# Antibody variants against a MoaD/ThiS family protein

Target, a MoaD/ThiS family protein from Chloroflexota (possibly one domain of it): MSATIRPFGMLREYLRGEKEARVEGGQTVRQALASLGIPPEVVALVLVNDQPQEKDYVLQEGDVVKILAVIGGG

Starting antibody Fv: VH: QVQLVQSGAEVKKPGASVKVSCKASGYTLTGPWTEWVRQAPRQGLEWMGEINTVNGEIRLNQKFKDRVTMTRDTSTSTVYMELSSLRSEDTAVYYCARFDFGEAREYWGQGTLVTVSS VL: DIVMTQTPLSLSVTPGQPASISCRSSQSLLDDDGGSVLYWYLHKPGQPPQLLIYEVSNRASGVPDRFSGSGSGTDFTLKISRVEAEDVGVYYCMQMRDGSATFGGGTKVEIK

In silico complex, binder last:
Amino acid sequence: MSATIRPFGMLREYLRGEKEARVEGGQTVRQALASLGIPPEVVALVLVNDQPQEKDYVLQEGDVVKILAVIGGG
Amino acid sequence: QVQLVQSGAEVKKPGASVKVSCKASGYTLTGPWTEWVRQAPRQGLEWMGEINTVNGEIRLNQKFKDRVTMTRDTSTSTVYMELSSLRSEDTAVYYCARFDFGEAREYWGQGTLVTVSS
Amino acid sequence: DIVMTQTPLSLSVTPGQPASISCRSSQSLLDDDGGSVLYWYLHKPGQPPQLLIYEVSNRASGVPDRFSGSGSGTDFTLKISRVEAEDVGVYYCMQMRDGSATFGGGTKVEIK
């Protein structure tokens, strides 16, 4: 039914002060990011329930997704 | 390069509504939120609310909750803020703004003067 | 609602001298990551507001390095190391904790 996106670092500006956003489950991480207006290409690391996942991972009920930007120093 | 262009000044009577537009051009990688801020004569800045131009989510200052409507038209890259039941204290310059994550810069519209007079 | 209190209300500064503006929030702005959603703006006469500092201490693009922000929790400071004529205007802090923003009352900076 729902999952949660938690951006860290500079990605927090995409939520304008909220620490997290709810998104619909059953979609990919890529689709969820786009639905929030977070370009998937600015996200370098996706952790679903603290495990690395690809952006094509399909979100399940209760998933907590942490996202981090490309580290500037790369 | 990024530009926010607002609709022109308006003169309204108490009890009317005003709809201010904010059109974005020249850049498509800004963050999704458009902010609305106003300043009445001899007053400070007042945040009115914001709209997410991707999903339409709205966050409002509770002061305006019952009188403000925000909408977007993605085909023209334009957002709208409508303030209803106008009072003389709503006389102000109304600004829109957007943050550009890639540049770490915030862009502001030129401002729209709304005058409410009987 | 989070109330933002700025001090001083106005500041008259000799060119080339430092200036410091304080902003205090009625509630902690500290989030779970140890960061705070605190911004500084300059509103010059006849222009739209301009973002100077985002997230306490990060200078926006094009902002001179004589501007610096610091602070944590409820107490925040904007410093201008050497005030110049172009720095005249009204400075505002703003918080956006939990997706709702509040501006401080403003600090007018003048050259004298």

The site includes the target's helical residues Met10 to Leu15, Ala34 to Leu36 and Val42, its loop residues Arg16 to Lys19, Gly37 and Ala69, and its strand residues Arg6 and Phe8. Antibody residues are marked heavy or light and numbered sequentially along each chain.

Every structure and binding outcome here is computed, not measured. Each mutant is built on and compared with the reference, the best design so far. Initially this is the starting design, whose placement on the target is too uncertain to assign contacts.

## Light CDR1 and neighbouring loops

What does light Asp32→Phe do?

Prediction: Computed binding goes down. The placement remains uncertain, so no contact explains the drop.

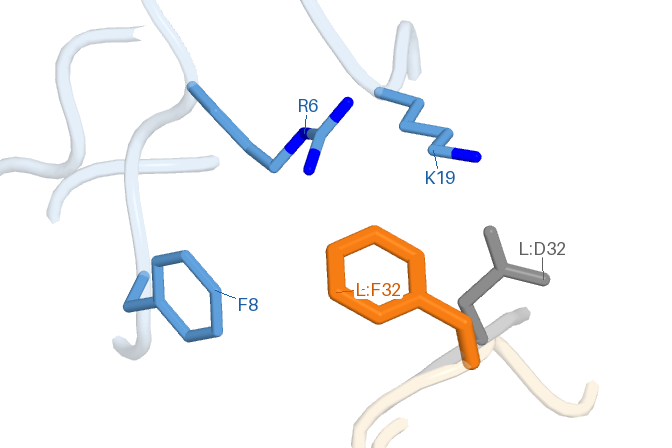
Light Asp32→Phe, with the old side chain gray, the new one orange, and target Arg6, Phe8 and Lys19 blue. Only one of the repeated predictions is pictured each time, with dashes for its possible hydrogen bonds; the text goes by what most predictions agree on, which may be fewer bonds.

How does light Val37→Ser fare?

Prediction: Predicted binding is about the same, and the reference stays. The small serine only grazes target Arg12 and Gly17, probably too lightly to matter.

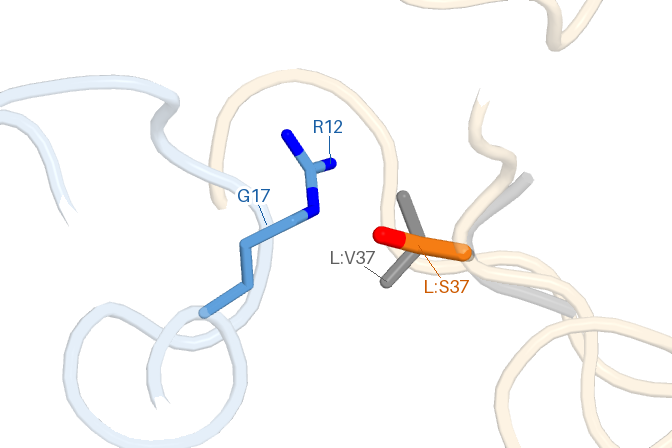
Light Val37→Ser with target Arg12 and Gly17.

What follows from adding a positive charge with light Gly35→Arg?

Prediction: The replacement is predicted to be harmful. Without a reliable pose, the cause stays open.

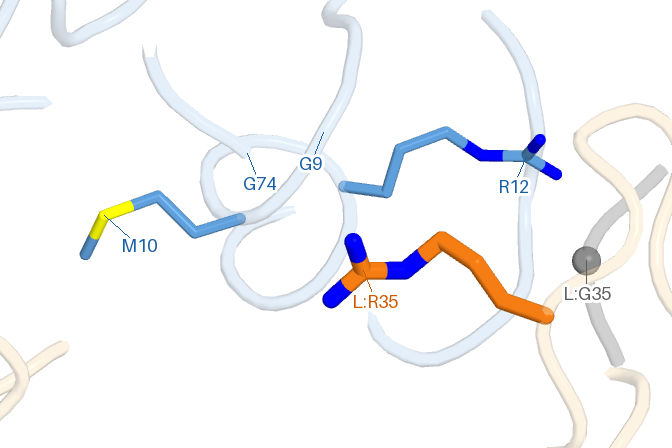
Light Gly35→Arg with target Gly9, Met10, Arg12 and Gly74.

What about heavy Asn55→Leu/Phe101→Tyr, in CDR2 and CDR3?

Prediction: This mutant is a poorer predicted binder. Its placement is unsettled, and neither replacement can be singled out.

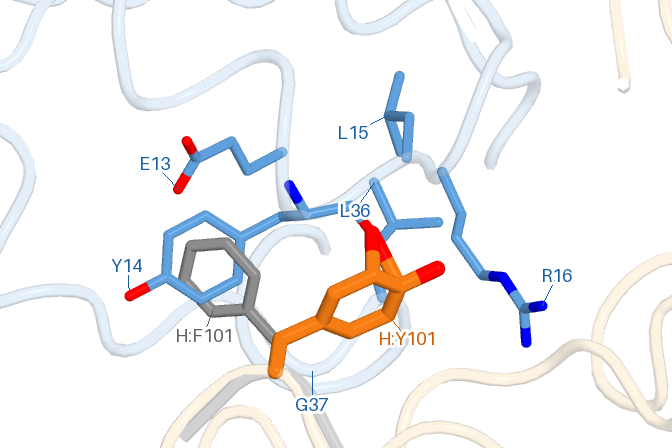
Heavy Phe101→Tyr, the old binder laid onto the new pose, with target Glu13 to Arg16, Leu36 and Gly37.

Does light Asp32→Lys/Tyr39→Trp change anything?

Prediction: Predicted binding is weaker, again with no dependable pose to show why.

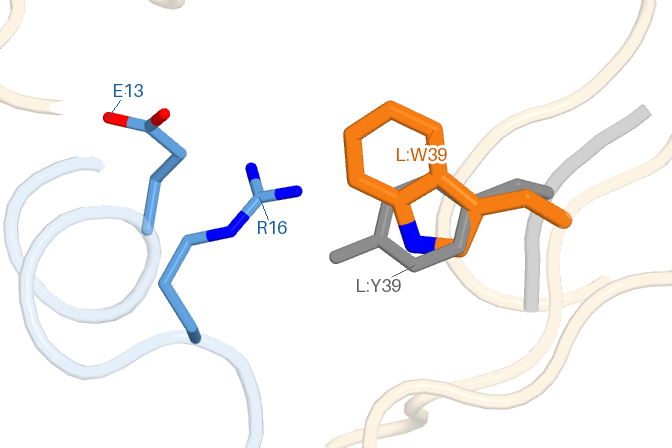
Light Tyr39→Trp with target Glu13 and Arg16.

How does light Val37→Phe compare with the reference?

Prediction: Computed binding goes up, and this mutant becomes the reference. The ring lies against target Arg12, Glu13 and Gly17. Since serine makes little difference here, the gain probably comes from a larger side chain reaching across the helix and adjoining loop.

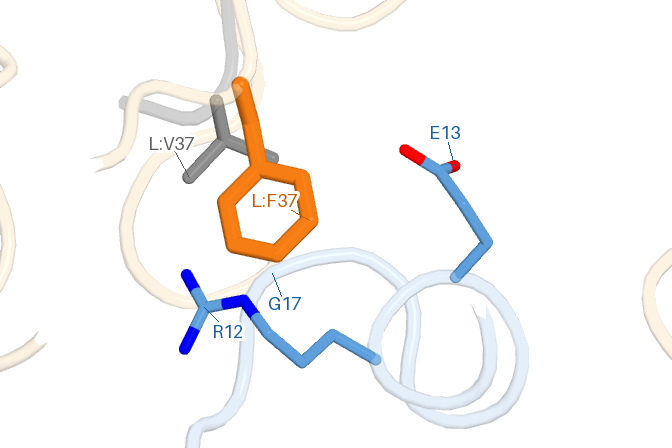
Light Val37→Phe with target Arg12, Glu13 and Gly17.

## Around the target's Arg12 to Glu18

What comes of heavy Phe101→Leu/light Asp98→Lys? The phenylalanine rests on target Glu13 and Tyr14, while the aspartate's backbone hydrogen-bonds to that of target Gly17.

Prediction: The pair is predicted to be harmless but no improvement, and is not kept. Leucine covers the same residues plus target Met10, while lysine skims target Gly17 and Glu18. Heavy Phe99 now meets target Glu13, and the light Gly99 backbone bonds to target Glu18, perhaps offsetting the lost bond.

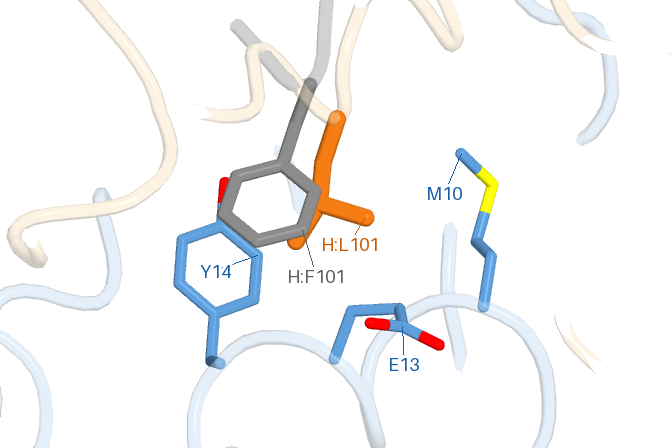
Heavy Phe101→Leu with target Met10, Glu13 and Tyr14.

What about heavy Arg59→Lys/light Asp98→Ile? The arginine, in CDR2, hydrogen-bonds to the target backbone at Leu15 and Arg16, and the aspartate has its backbone bond to target Gly17.

Prediction: Computed binding falls. Lysine trades those bonds for a salt bridge with target Glu18, isoleucine only brushes target Gly17 and Glu18, and light Asp33 leaves target Phe8. Losing the backbone bonds may be responsible, though either replacement could contribute.

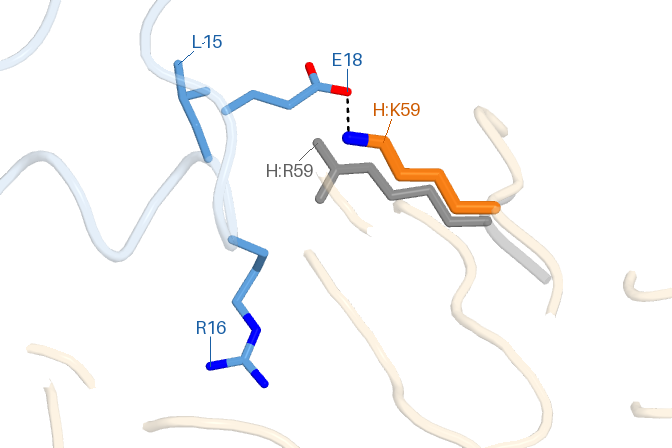
Heavy Arg59→Lys with target Leu15, Arg16 and Glu18.

How does light Tyr39→Phe/Gly99→His fare? The tyrosine presses against target Glu13 and hydrogen-bonds to it, while the glycine scarcely reaches target Arg16 to Glu18.

Prediction: Predicted binding is far weaker, and the pose becomes uncertain. The missing hydroxyl, crowding by histidine, or both could be the cause.

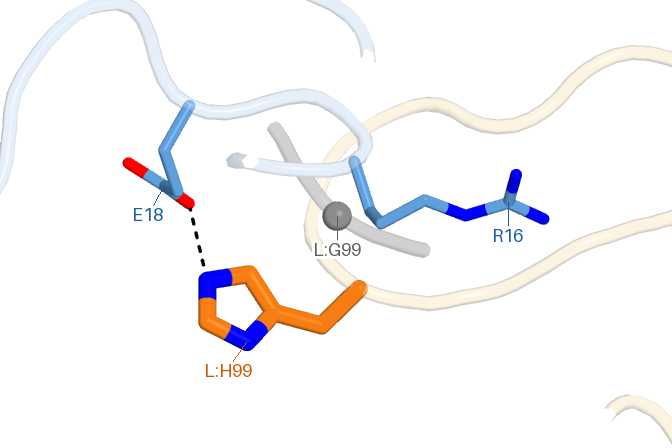
Light Gly99→His with target Arg16 and Glu18.

What does heavy Arg59→Ile do, where arginine bonds to the backbone of target Leu15 and Arg16?

Prediction: It is predicted to be very harmful, leaving no reliable placement. An isoleucine side chain cannot donate hydrogen bonds, so an anchor is probably lost.

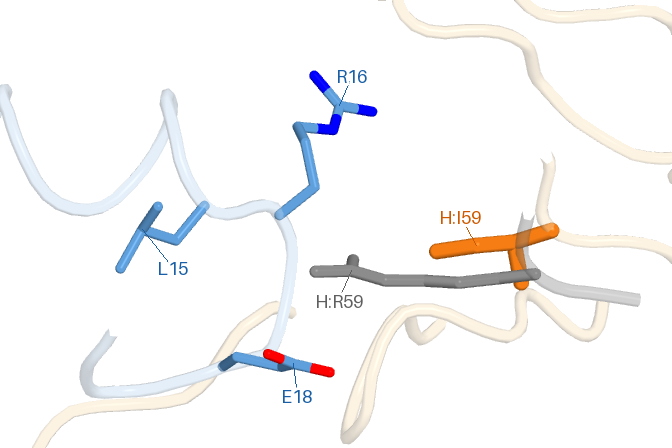
Heavy Arg59→Ile with target Leu15, Arg16 and Glu18.

And heavy Asn52→Ala/light Asp31→Leu? The asparagine hydrogen-bonds to the backbone of target Leu36, and the aspartate forms a salt bridge with target Arg12.

Prediction: Computed binding drops steeply, and the antibody has no settled position. Neither nonpolar side chain can make its predecessor's interaction, but their separate costs are unknown.

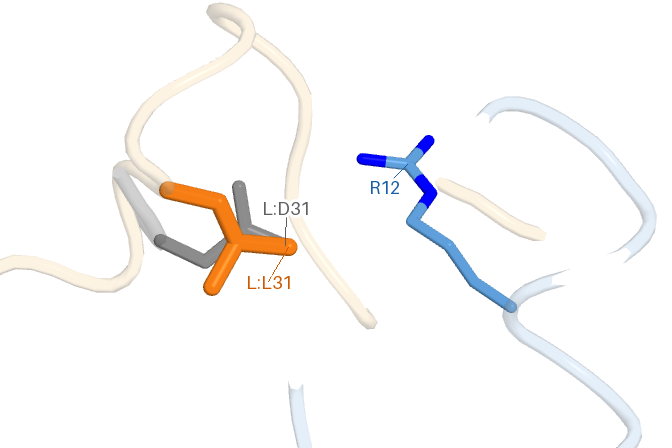
Light Asp31→Leu with target Arg12.

What happens with heavy Phe101→Pro/light Met96→Arg? The phenylalanine sits against target Glu13 and Tyr14, and the methionine against target Arg16.

Prediction: This is a far better predicted binder and the new reference. Both positions keep their partners, although light Arg96 brings a like charge near target Arg16. Heavy Phe99 gains contact with target Glu13, and the light Gly99 backbone bonds to target Glu18. Meanwhile, heavy Glu50 leaves target Arg16, and light Asp98 loses its bond to target Gly17. Proline may stiffen heavy CDR3 favorably, but the contacts do not explain so large a gain, which belongs to the pair.

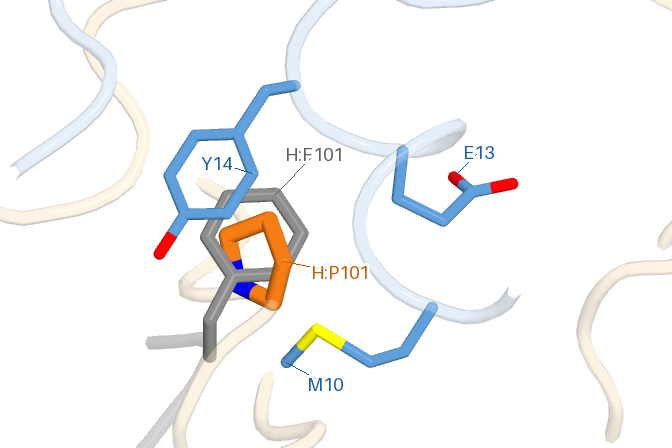
Heavy Phe101→Pro with target Met10, Glu13 and Tyr14.

Does heavy Phe99→Glu/light Asp98→His matter? The phenylalanine contacts target Glu13, and the aspartate lies near the similarly charged target Glu18.

Prediction: Computed binding is essentially unchanged, so the reference stands. Glutamate forms a salt bridge with target Arg16 but also abuts the negative target Glu13, effects that may cancel. Histidine hardly contacts target Glu18.

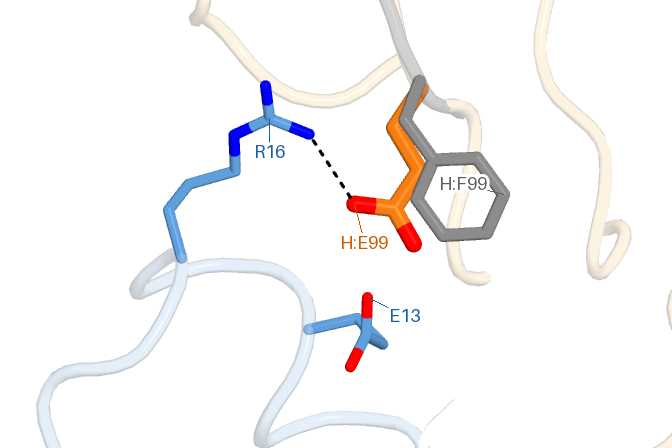
Heavy Phe99→Glu with target Glu13 and Arg16.

How does heavy Arg59→Gln fare, given arginine's bonds to the backbone of target Leu15 and Arg16?

Prediction: Predicted binding is weaker. Glutamine merely grazes those residues and target Glu18, although heavy Pro32 now meets target Tyr14 and heavy Glu50 meets target Arg16. Taken with lysine and isoleucine, this suggests that arginine's reach and multiple hydrogen-bond donors both matter.

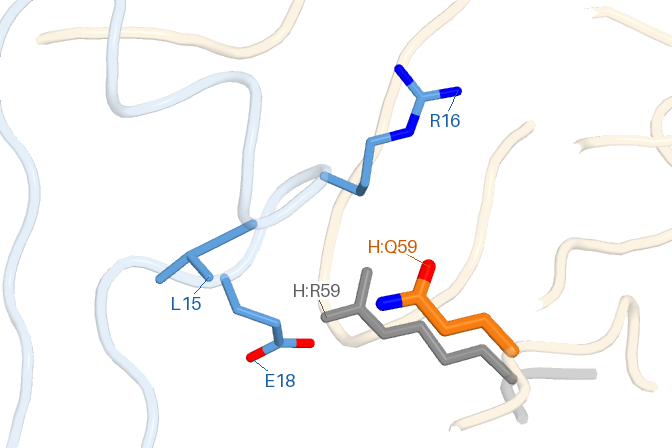
Heavy Arg59→Gln with target Leu15, Arg16 and Glu18.

What does heavy Pro101→Leu do, where proline rests on target Glu13 and Tyr14?

Prediction: Computed binding goes down. Leucine keeps both partners, while light Asp33 gains packing against target Arg12 and light Tyr54 leaves target Glu13. Proline's advantage here may therefore lie in loop shape more than in direct contact.

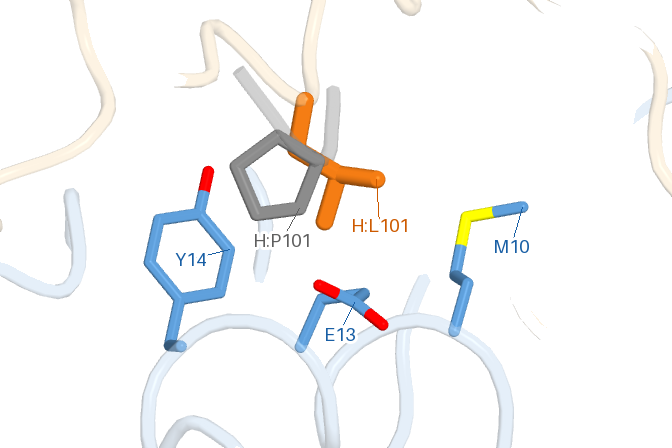
Heavy Pro101→Leu with target Met10, Glu13 and Tyr14.

What about heavy Glu35→Arg, in CDR1? The glutamate forms a salt bridge with target Arg16.

Prediction: The mutant is a much poorer predicted binder. Arginine finds no stable partner, heavy Asn52 and Asn55 lose their bonds to the target backbone, and light Tyr54 leaves target Glu13. A new bond from the heavy Leu29 backbone to target Tyr14 does not compensate. Reversing the charge beside target Arg16 probably shifts the wider interface.

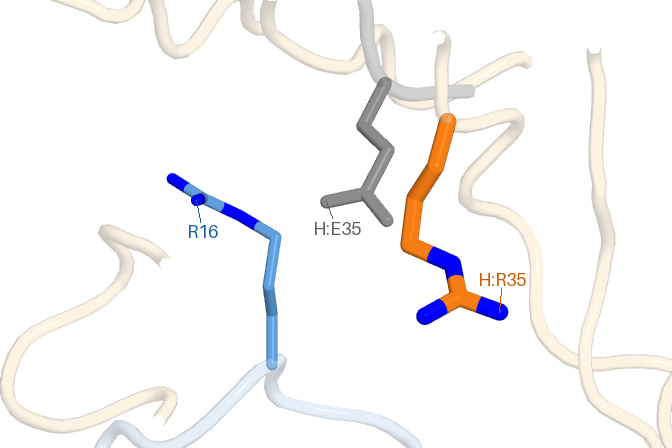
Heavy Glu35→Arg with target Arg16.

## The flanks near target Leu36 and Met10

What comes of heavy Val54→Thr/Asn55→Thr? Valine lies on target Gly37, and asparagine hydrogen-bonds to the backbone of target Ser35.

Prediction: The pair is predicted to be harmful. Heavy Thr54 contacts target Leu36 and Gly37, but heavy Thr55 only brushes target Ser35 and Leu36, and heavy Asn52 loses its bond to target Leu36. The lost hydrogen bonds likely outweigh the added packing.

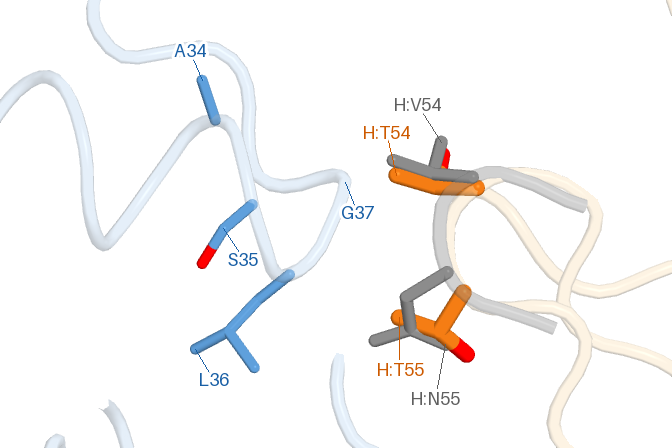
Heavy Val54→Thr/Asn55→Thr with target Ala34 to Gly37.

How does heavy Gly102→Met/light Gly35→Glu compare? The heavy glycine just reaches target Met10 and Tyr14, and the light glycine grazes target Arg12.

Prediction: Predicted binding is stronger, and the mutant becomes the reference. Methionine settles against target Met10, Val42 and Ala69, and glutamate against target Arg12, which loses its salt bridge with light Asp33. Light Phe37 adds contact with target Glu18, and light Arg96 with target Gly17. Covering a hydrophobic patch and placing an acid beside arginine could both help, but neither is tested alone.

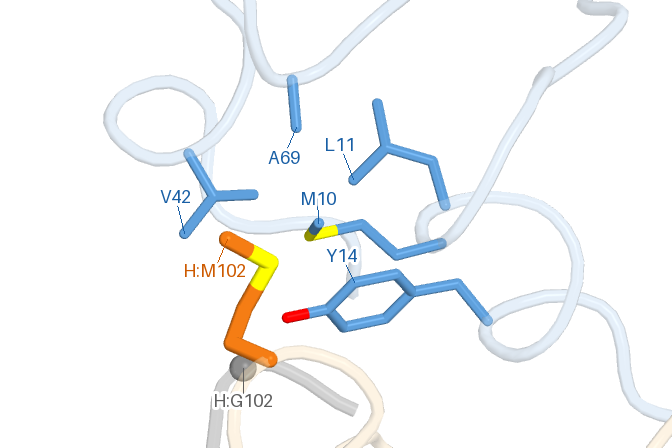
Heavy Gly102→Met with target Met10, Leu11, Tyr14, Val42 and Ala69.

## The whole interface

The best design carries heavy Phe101→Pro/Gly102→Met and light Gly35→Glu/Val37→Phe/Met96→Arg. It is a far better predicted binder than the start, with a confidently modelled interface.

Its sequence: VH: QVQLVQSGAEVKKPGASVKVSCKASGYTLTGPWTEWVRQAPRQGLEWMGEINTVNGEIRLNQKFKDRVTMTRDTSTSTVYMELSSLRSEDTAVYYCARFDPMEAREYWGQGTLVTVSS VL: DIVMTQTPLSLSVTPGQPASISCRSSQSLLDDDGESFLYWYLHKPGQPPQLLIYEVSNRASGVPDRFSGSGSGTDFTLKISRVEAEDVGVYYCMQRRDGSATFGGGTKVEIK

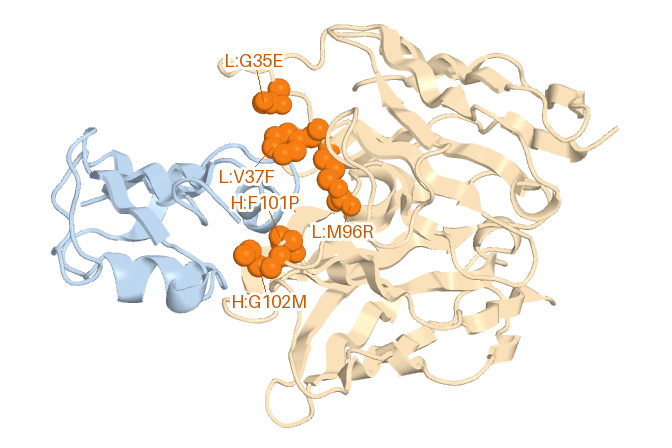
The whole final complex, target pale blue and antibody pale orange, with side chains that differ from the start as orange spheres.

The predictions favor acidic side chains facing the target's basic ones. Heavy Glu35 and Glu106 pair with target Arg16, while light Asp31, Asp32 and Asp33 pair with target Arg12, Lys19 and Arg6, respectively. They also favor hydrogen-bond donors: heavy Arg59 for the target backbone and, on evidence from paired replacements, heavy Asn52 and Asn55 for the backbone and light Tyr39 for target Glu13.

For shape, they favor a large aromatic side chain at light 37 and proline at heavy 101. Methionine at heavy 102, glutamate at light 35 and arginine at light 96 are supported only in combination. Heavy 99 and light 98 appear more tolerant.

The clearest things to avoid, by these predictions, are a positive charge at heavy 35, a shorter side chain at heavy 59, arginine at light 35 and phenylalanine at light 32. Extra packing elsewhere is not expected to make up for lost hydrogen bonds between heavy CDR2 and the target backbone.